Side-chain swaps in a nanobody against a Paracoccus protein

The target is a nuclear transport factor 2 family protein from Paracoccus.

Target sequence: MQIFLKDSHAYPGCRADLPGDPPAAGTDVVLSFADGIEAPGRLSPTAEGLRLVIASYRTAAGTPIAPKAWLLRRDDAGWKIAARLPDPA

Starting nanobody, numbered sequentially along the chain: QVQLVESGGRLVQTGGSLRLSCAASGDTFSIILVGWFRQAPGKEREFVAAILRRSGITYYADSVAGRFTISRDNAKNTVALQMNSLKPEDTAIYYCAATVEDSENGEYAYWGQGTQVTVSS

Folding the sequences together gives this model.
């Protein structure tokens, strides 16, 4: 199951393959970006949904991107973005 | 639709304390995350603190961790920011903002008008 994550300020975002069911514990995922770069991410269950953190990475052009975090929620149609969380430290 | 109104901003001395309040109205059950942001003159707006409405999980910027406490009262539809050990660099307009279930990309969709906090030496 894929979800498209988008930065609101013109960053094209990335794709992540999410499990069909909510994981019971933290799990690693790979995030794929439009420029062909892959970055590690981590899914962590919370009381309000699934927290996705994307680690820092560099774009193919060499631009550094700071870590990002989202809250995801599951409905009948699949996973969706529920909230942009504050950037991790 | 959600409306947010901040209150409680005023002049305080260095080392003092102040409590800001954010009152939410409208479709308040749709609110997922409430955040406080601040903007000093000539600076970009910066994140201060946030709280998930349902669980109460909190987030803090490093610059305020240990000094500020965010809390919510779901019965009153309010979120508060308790600010202790205030410093002149905390001087700013403080904004309350919220994400809701239908927010595009989970971004903060609703913003208050802001409340001025001034910390004098």

All structures and outcomes here are computed predictions, not assay measurements.

Step 1. Is L52M+R54I predicted to make the binder stick better to the target?

Result: Yes, by a large margin. In the binder's CDR2, Arg54 hydrogen-bonds to the backbone of target Ala47 but sits near the like charge of target Arg73. Ile54 trades that bond for packing against Ala47 and keeps the packing and backbone hydrogen bond with target Glu48. Met52 touches Glu48, as leucine does, and also reaches target Leu85. Relief of repulsion and extra nonpolar contact may both help. This variant becomes the parent sequence.

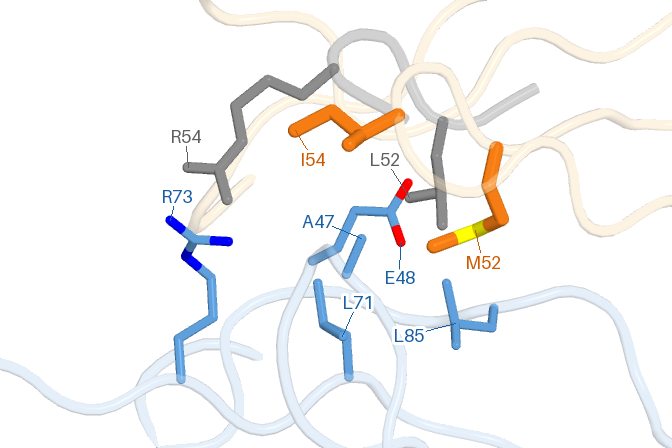
R54I and L52M near target Ala47, Glu48, Arg73 and Leu85, with old side chains gray, new ones orange and target residues blue. The close-ups each come from a single predicted structure, whose polar contacts are dashed; some don't hold up in repeat predictions, and the text doesn't count them.

Step 2. How does M52L+R53W+I54R+V100T change affinity for the target?

Result: Predicted affinity falls sharply. Leu52 gives up target Leu85, Arg54 loses the packing on target Ala47, and Trp53 only grazes target Glu48, as arginine does. In CDR3, Thr100 loses valine's faint contacts, and binder Glu101 loses its salt bridge to target Lys80. A new backbone bond from binder Gly106 to target Arg84 apparently cannot compensate. The parent sequence stays.

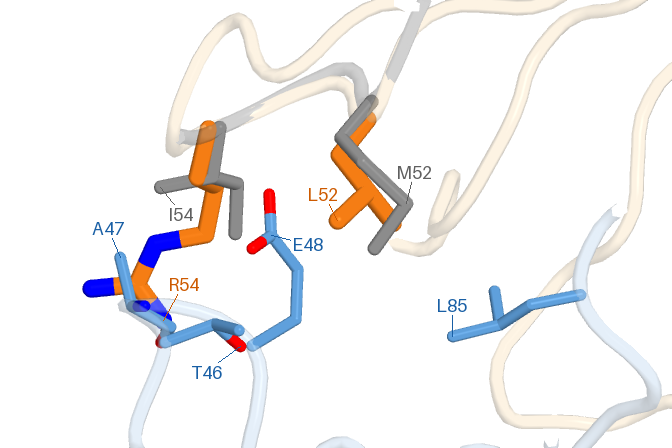
I54R and M52L beside target Thr46, Ala47, Glu48 and Leu85.

Step 3. Does the I54R+S55Y variant bind less well than the parent sequence?

Result: Yes, far less well in the prediction. Binder Ser55 hydrogen-bonds to target Glu48 through both backbone and side chain. Tyr55 keeps only the backbone bond and packs against target Ala47 and Glu48, while Arg54 is left with hardly any contact. Binder Ile32 and Met52 gain packing, but Glu101 loses its salt bridge to target Arg73. The bulkier pair may shift how the binder sits.

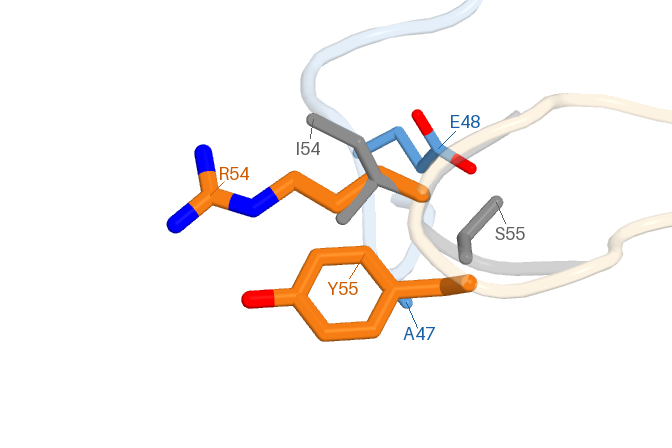
S55Y and I54R near target Ala47 and Glu48, with the old binder laid onto the new pose.

Step 4. Would I32K+L33I+T99I+S103Y tighten the binder's hold?

Result: No, modelled binding is much worse, and no reliable pose emerges. In the parent's CDR1, Ile32 rests against target Leu71 and Leu33 against target Pro86, whereas CDR3 Thr99 and Ser103 only brush the target. Lysine would bring charge to a nonpolar contact, a plausible cost, but the four swaps cannot be separated.

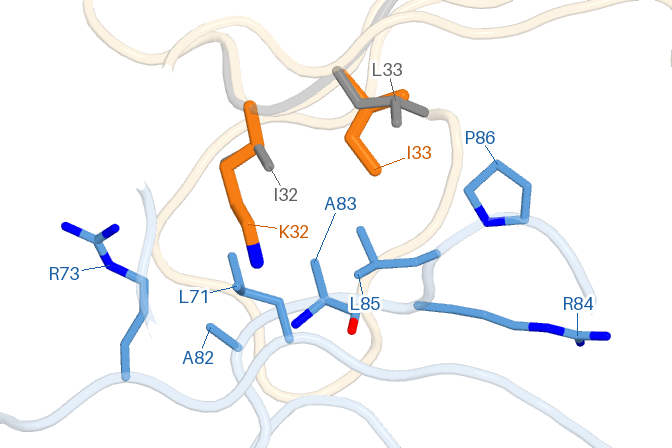
I32K and L33I laid onto the parent's pose, near target Leu71, Arg73, Leu85 and Pro86.

Step 5. What does L33F+I57M+D102N+S103E do to affinity?

Result: It probably lowers it a great deal. Phe33 adds target Leu85 to the Pro86 contact, but Met57 loses isoleucine's packing against target Thr46. Asn102 keeps the backbone bond to target Ala82 and drops aspartate's salt bridge to target Lys80, which Glu103 now pairs with instead. These exchanges look fairly even and do not readily explain so large a fall.

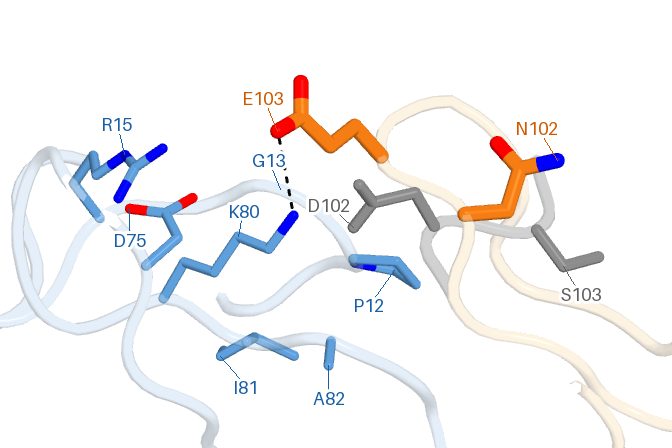
D102N and S103E near target Pro12, Gly13, Lys80 and Ala82.

Step 6. Is L33I+I54R a weaker binder than the parent sequence?

Result: Yes, it is predicted to be much weaker. Ile33 touches target Leu85 instead of Pro86, and the binder's framework Phe47 also loses Pro86. Arg54 holds target Glu48 but no longer packs against Ala47. Nonpolar contact thins at two separate patches, and either loss could matter.

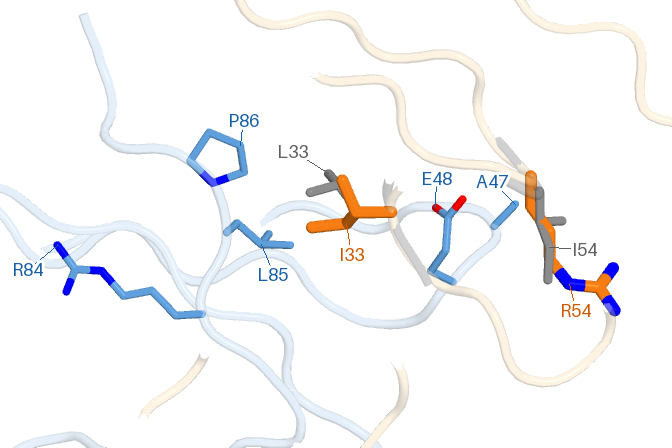
I54R and L33I with target Ala47, Glu48, Leu85 and Pro86.

Step 7. Does I54R+D102Q help the binder stick?

Result: No, computed binding is worse. Arg54 keeps isoleucine's contacts this time and adds a hydrogen bond to the backbone of target Ala47. Gln102 retains the backbone bond to target Ala82 but cannot form a salt bridge with target Lys80, while binder Glu107 gains one with target Arg84. The contacts alone do not explain the decline. The parent sequence is still that of step 1.

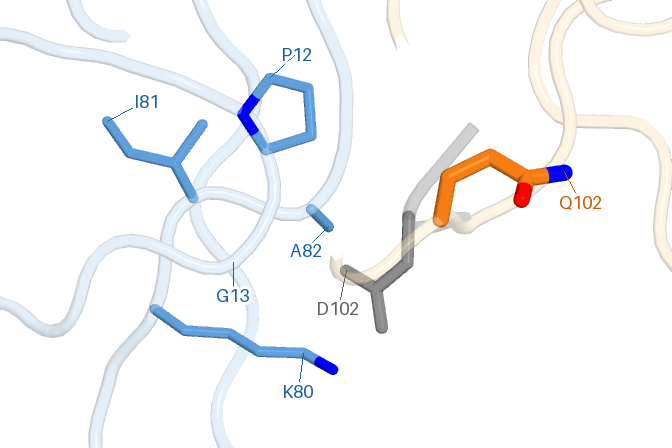
D102Q beside target Pro12, Gly13, Lys80 and Ala82.

Step 8. How does Y59F+D102Y change affinity?

Result: It probably raises it. In CDR2, Phe59 packs against target Pro86 just as tyrosine does, so the hydroxyl seems dispensable. Tyr102 gives up the salt bridge but packs against target Gly13 and Lys80, keeping the backbone bond to target Ala82. A broad ring may suit this surface better than a short acid. Binder Ile32 also reaches target Arg73, and binder Glu107 pairs with target Arg84. Both swaps enter the parent sequence, with the credit undivided.

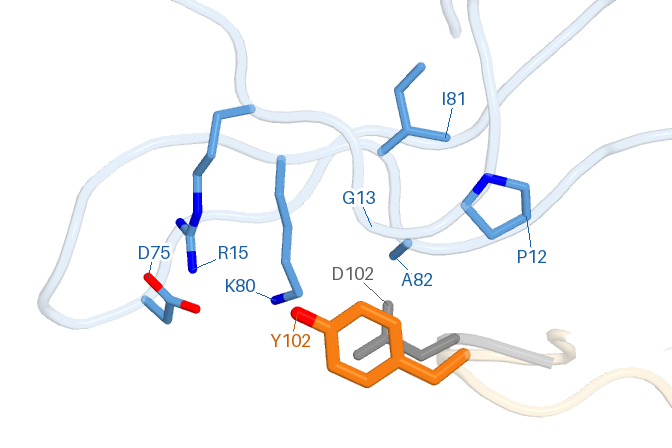
D102Y among target Pro12, Gly13, Lys80 and Ala82.

Step 9. Does the M52N+Y102E variant bind less well than the parent sequence?

Result: Yes, far less well by prediction, with no dependable pose. The parent's Met52 lies against target Glu48 and Leu85, and its Tyr102 against target Gly13 and Lys80. Both replacements are smaller and more polar, so lost packing is a reasonable guess.

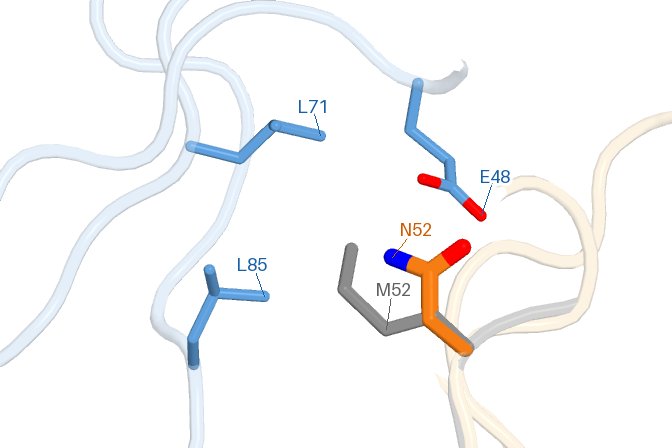
M52N laid onto the parent's pose, near target Glu48, Leu71 and Leu85.

Step 10. Is the binder expected to grip better with M52Y+E107Q?

Result: No, predicted binding is far worse, and the binder cannot be placed with confidence. A rigid tyrosine may not fit where flexible Met52 meets target Glu48 and Leu85. Neutral Gln107 also cannot keep glutamate's salt bridge to target Arg84. Either swap could be responsible.

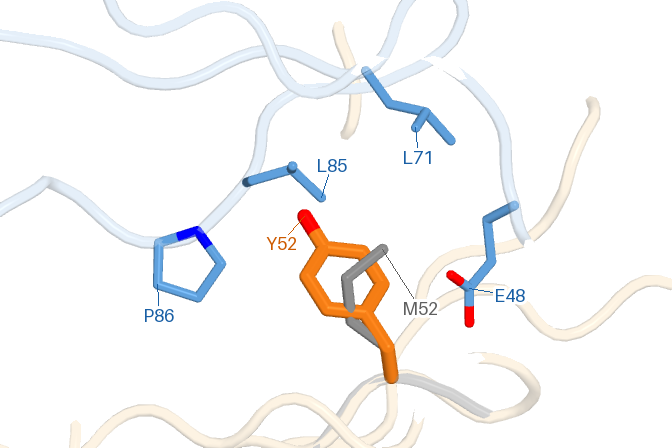
M52Y laid onto the parent's pose, beside target Glu48, Leu71, Leu85 and Pro86.

Step 11. Which way does L33W+R53Y+I54E+V100A move affinity?

Result: Steeply down in the prediction, and the pose is uncertain. Glu54 would put an acid where isoleucine packs against target Glu48, inviting repulsion. Trp33 may be too bulky for leucine's place on target Pro86. Binder Arg53 and Val100 have only marginal contacts to lose, though they could help shape their loops.

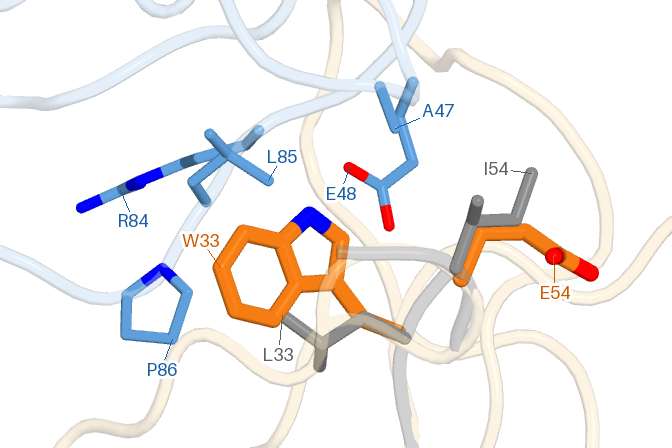
L33W and I54E laid onto the parent's pose, with target Ala47, Glu48, Leu85 and Pro86.

Step 12. Does I54R+F59Y+V100T+Y102D bind more weakly than the parent sequence?

Result: Yes, modelled binding is much weaker. Arg54 bonds to the backbone of target Ala47 but again lies near the positive target Arg73. Asp102 makes no lasting contact, losing tyrosine's packing and the backbone bond to target Ala82, and binder Glu101 loses target Lys80. Tyr59 still meets target Pro86 and Thr100 remains marginal, so positions 54 and 102 are the likelier causes. The step 8 design remains the parent sequence.

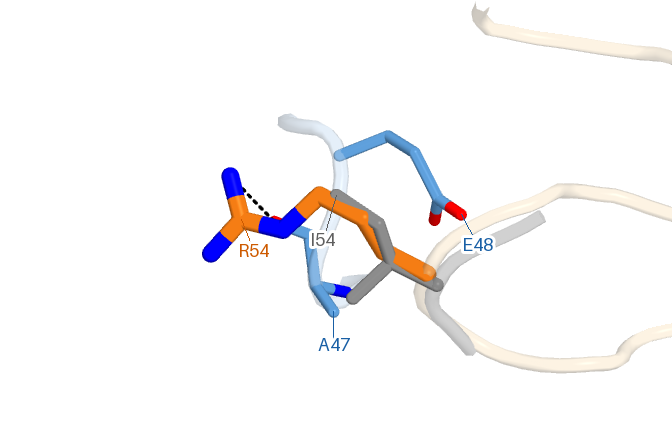
I54R next to target Ala47 and Glu48.

Step 13. Does L33Y+M52L+T99V+N105G make the binder stick better?

Result: Yes, predicted binding improves. Leu33 touches only target Pro86, whereas Tyr33 packs against both Leu85 and Pro86 and hydrogen-bonds to the backbone of target Arg84. Leu52 keeps target Glu48 but loses Leu85. Val99 stays peripheral, and position 105 has no persistent contact before or after. Binder Glu107 loses its salt bridge to Arg84, which suggests that pairing is optional. Tyr33 offers the clearest explanation, though it is not tested alone. All four swaps enter the parent sequence.

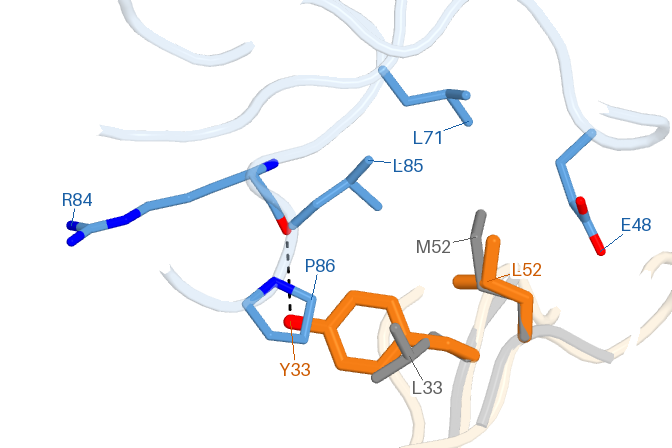
L33Y and M52L near target Glu48, Arg84, Leu85 and Pro86.

Step 14. How does I32F+L52E+I54D+S55M affect affinity?

Result: It probably lowers it greatly, and no trustworthy pose is found. Binder positions 52, 54 and 55 all contact target Glu48 in the parent. Two acids here could repel it, and methionine lacks the hydroxyl with which Ser55 bonds to it. Phe32 also puts a larger group where isoleucine meets target Leu71, with an effect that cannot be separated from the rest.

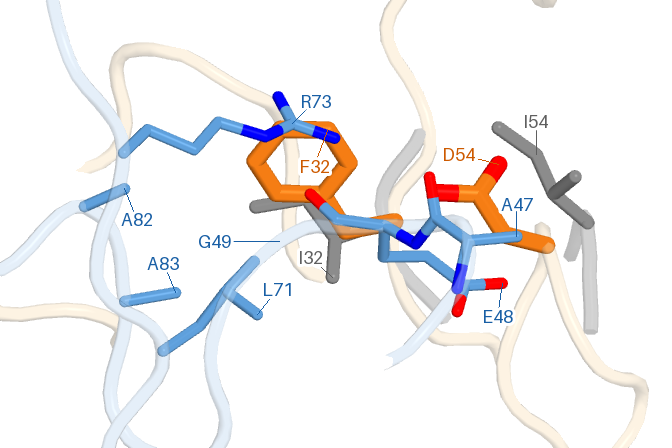
I32F and I54D laid onto the parent's pose, near target Ala47, Glu48, Leu71 and Arg73.

Step 15. Does the L52S+I57P+F59L+Y102L variant bind less well than the parent sequence?

Result: Yes, computed binding is far poorer, without a credible pose. The parent packs Leu52 against target Glu48, Ile57 against target Thr46, Phe59 against target Pro86, and Tyr102 against target Pro12 and Gly13. Each swap shrinks one of these side chains, and proline may also distort the CDR2 backbone.

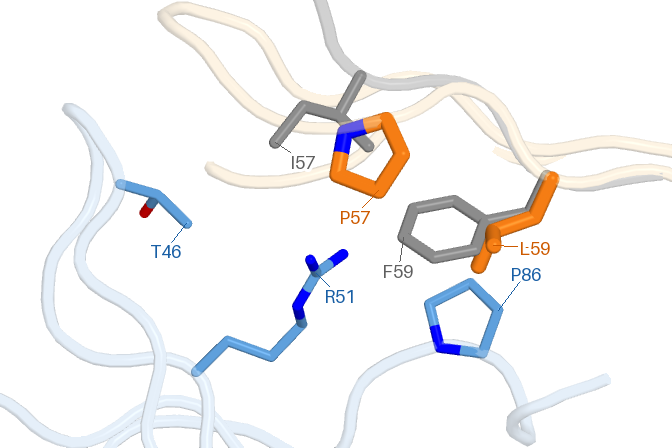
F59L and I57P laid onto the parent's pose, beside target Thr46, Arg51 and Pro86.

Step 16. Would Y33G+G56Y strengthen binding?

Result: No, predicted binding is much worse. With no side chain, Gly33 loses the hydrogen bond to target Arg84 and the packing against target Leu85 and Pro86. Tyr56 only skims target Glu48, as glycine does. The contacts point to the missing Tyr33, although replacing Gly56 could also strain CDR2.

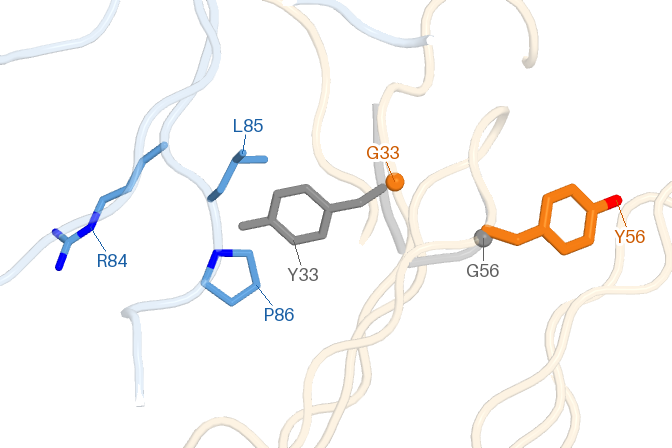
The Y33G+G56Y variant near target Arg84, Leu85 and Pro86.

The best design is that of step 13. It differs from the start by L33Y+R54I+Y59F+T99V+D102Y+N105G, has a confidently modelled interface and is predicted to bind far better.

Final sequence: QVQLVESGGRLVQTGGSLRLSCAASGDTFSIIYVGWFRQAPGKEREFVAAILRISGITFYADSVAGRFTISRDNAKNTVALQMNSLKPEDTAIYYCAAVVEYSEGGEYAYWGQGTQVTVSS

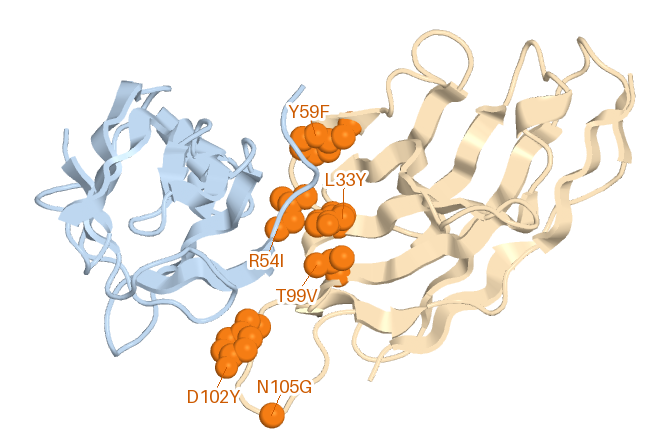
The final complex, with the target pale blue, the binder pale orange and side chains that differ from the start as orange spheres.

The predictions favor nonpolar packing backed by a few hydrogen bonds and salt bridges, though every step combines swaps and single-position preferences are inferences. Around target Thr46, Ala47 and Glu48, they favor leucine or methionine at binder position 52, isoleucine at 54 and 57, and the small hydrogen-bonding Ser55. At target Arg84, Leu85 and Pro86, they favor the binder's aromatic Tyr33, Phe47 and Phe59, while binder Ile32 covers target Leu71.

In CDR3, the favored design pairs the acidic Glu101 with target Arg73 and Lys80. Its Tyr102 lays a ring against target Pro12 and Gly13 and keeps the backbone bond to target Ala82. The predictions argue against arginine at binder position 54, acids facing target Glu48, polar residues at 52, and cutting back the rings at 33 and 102.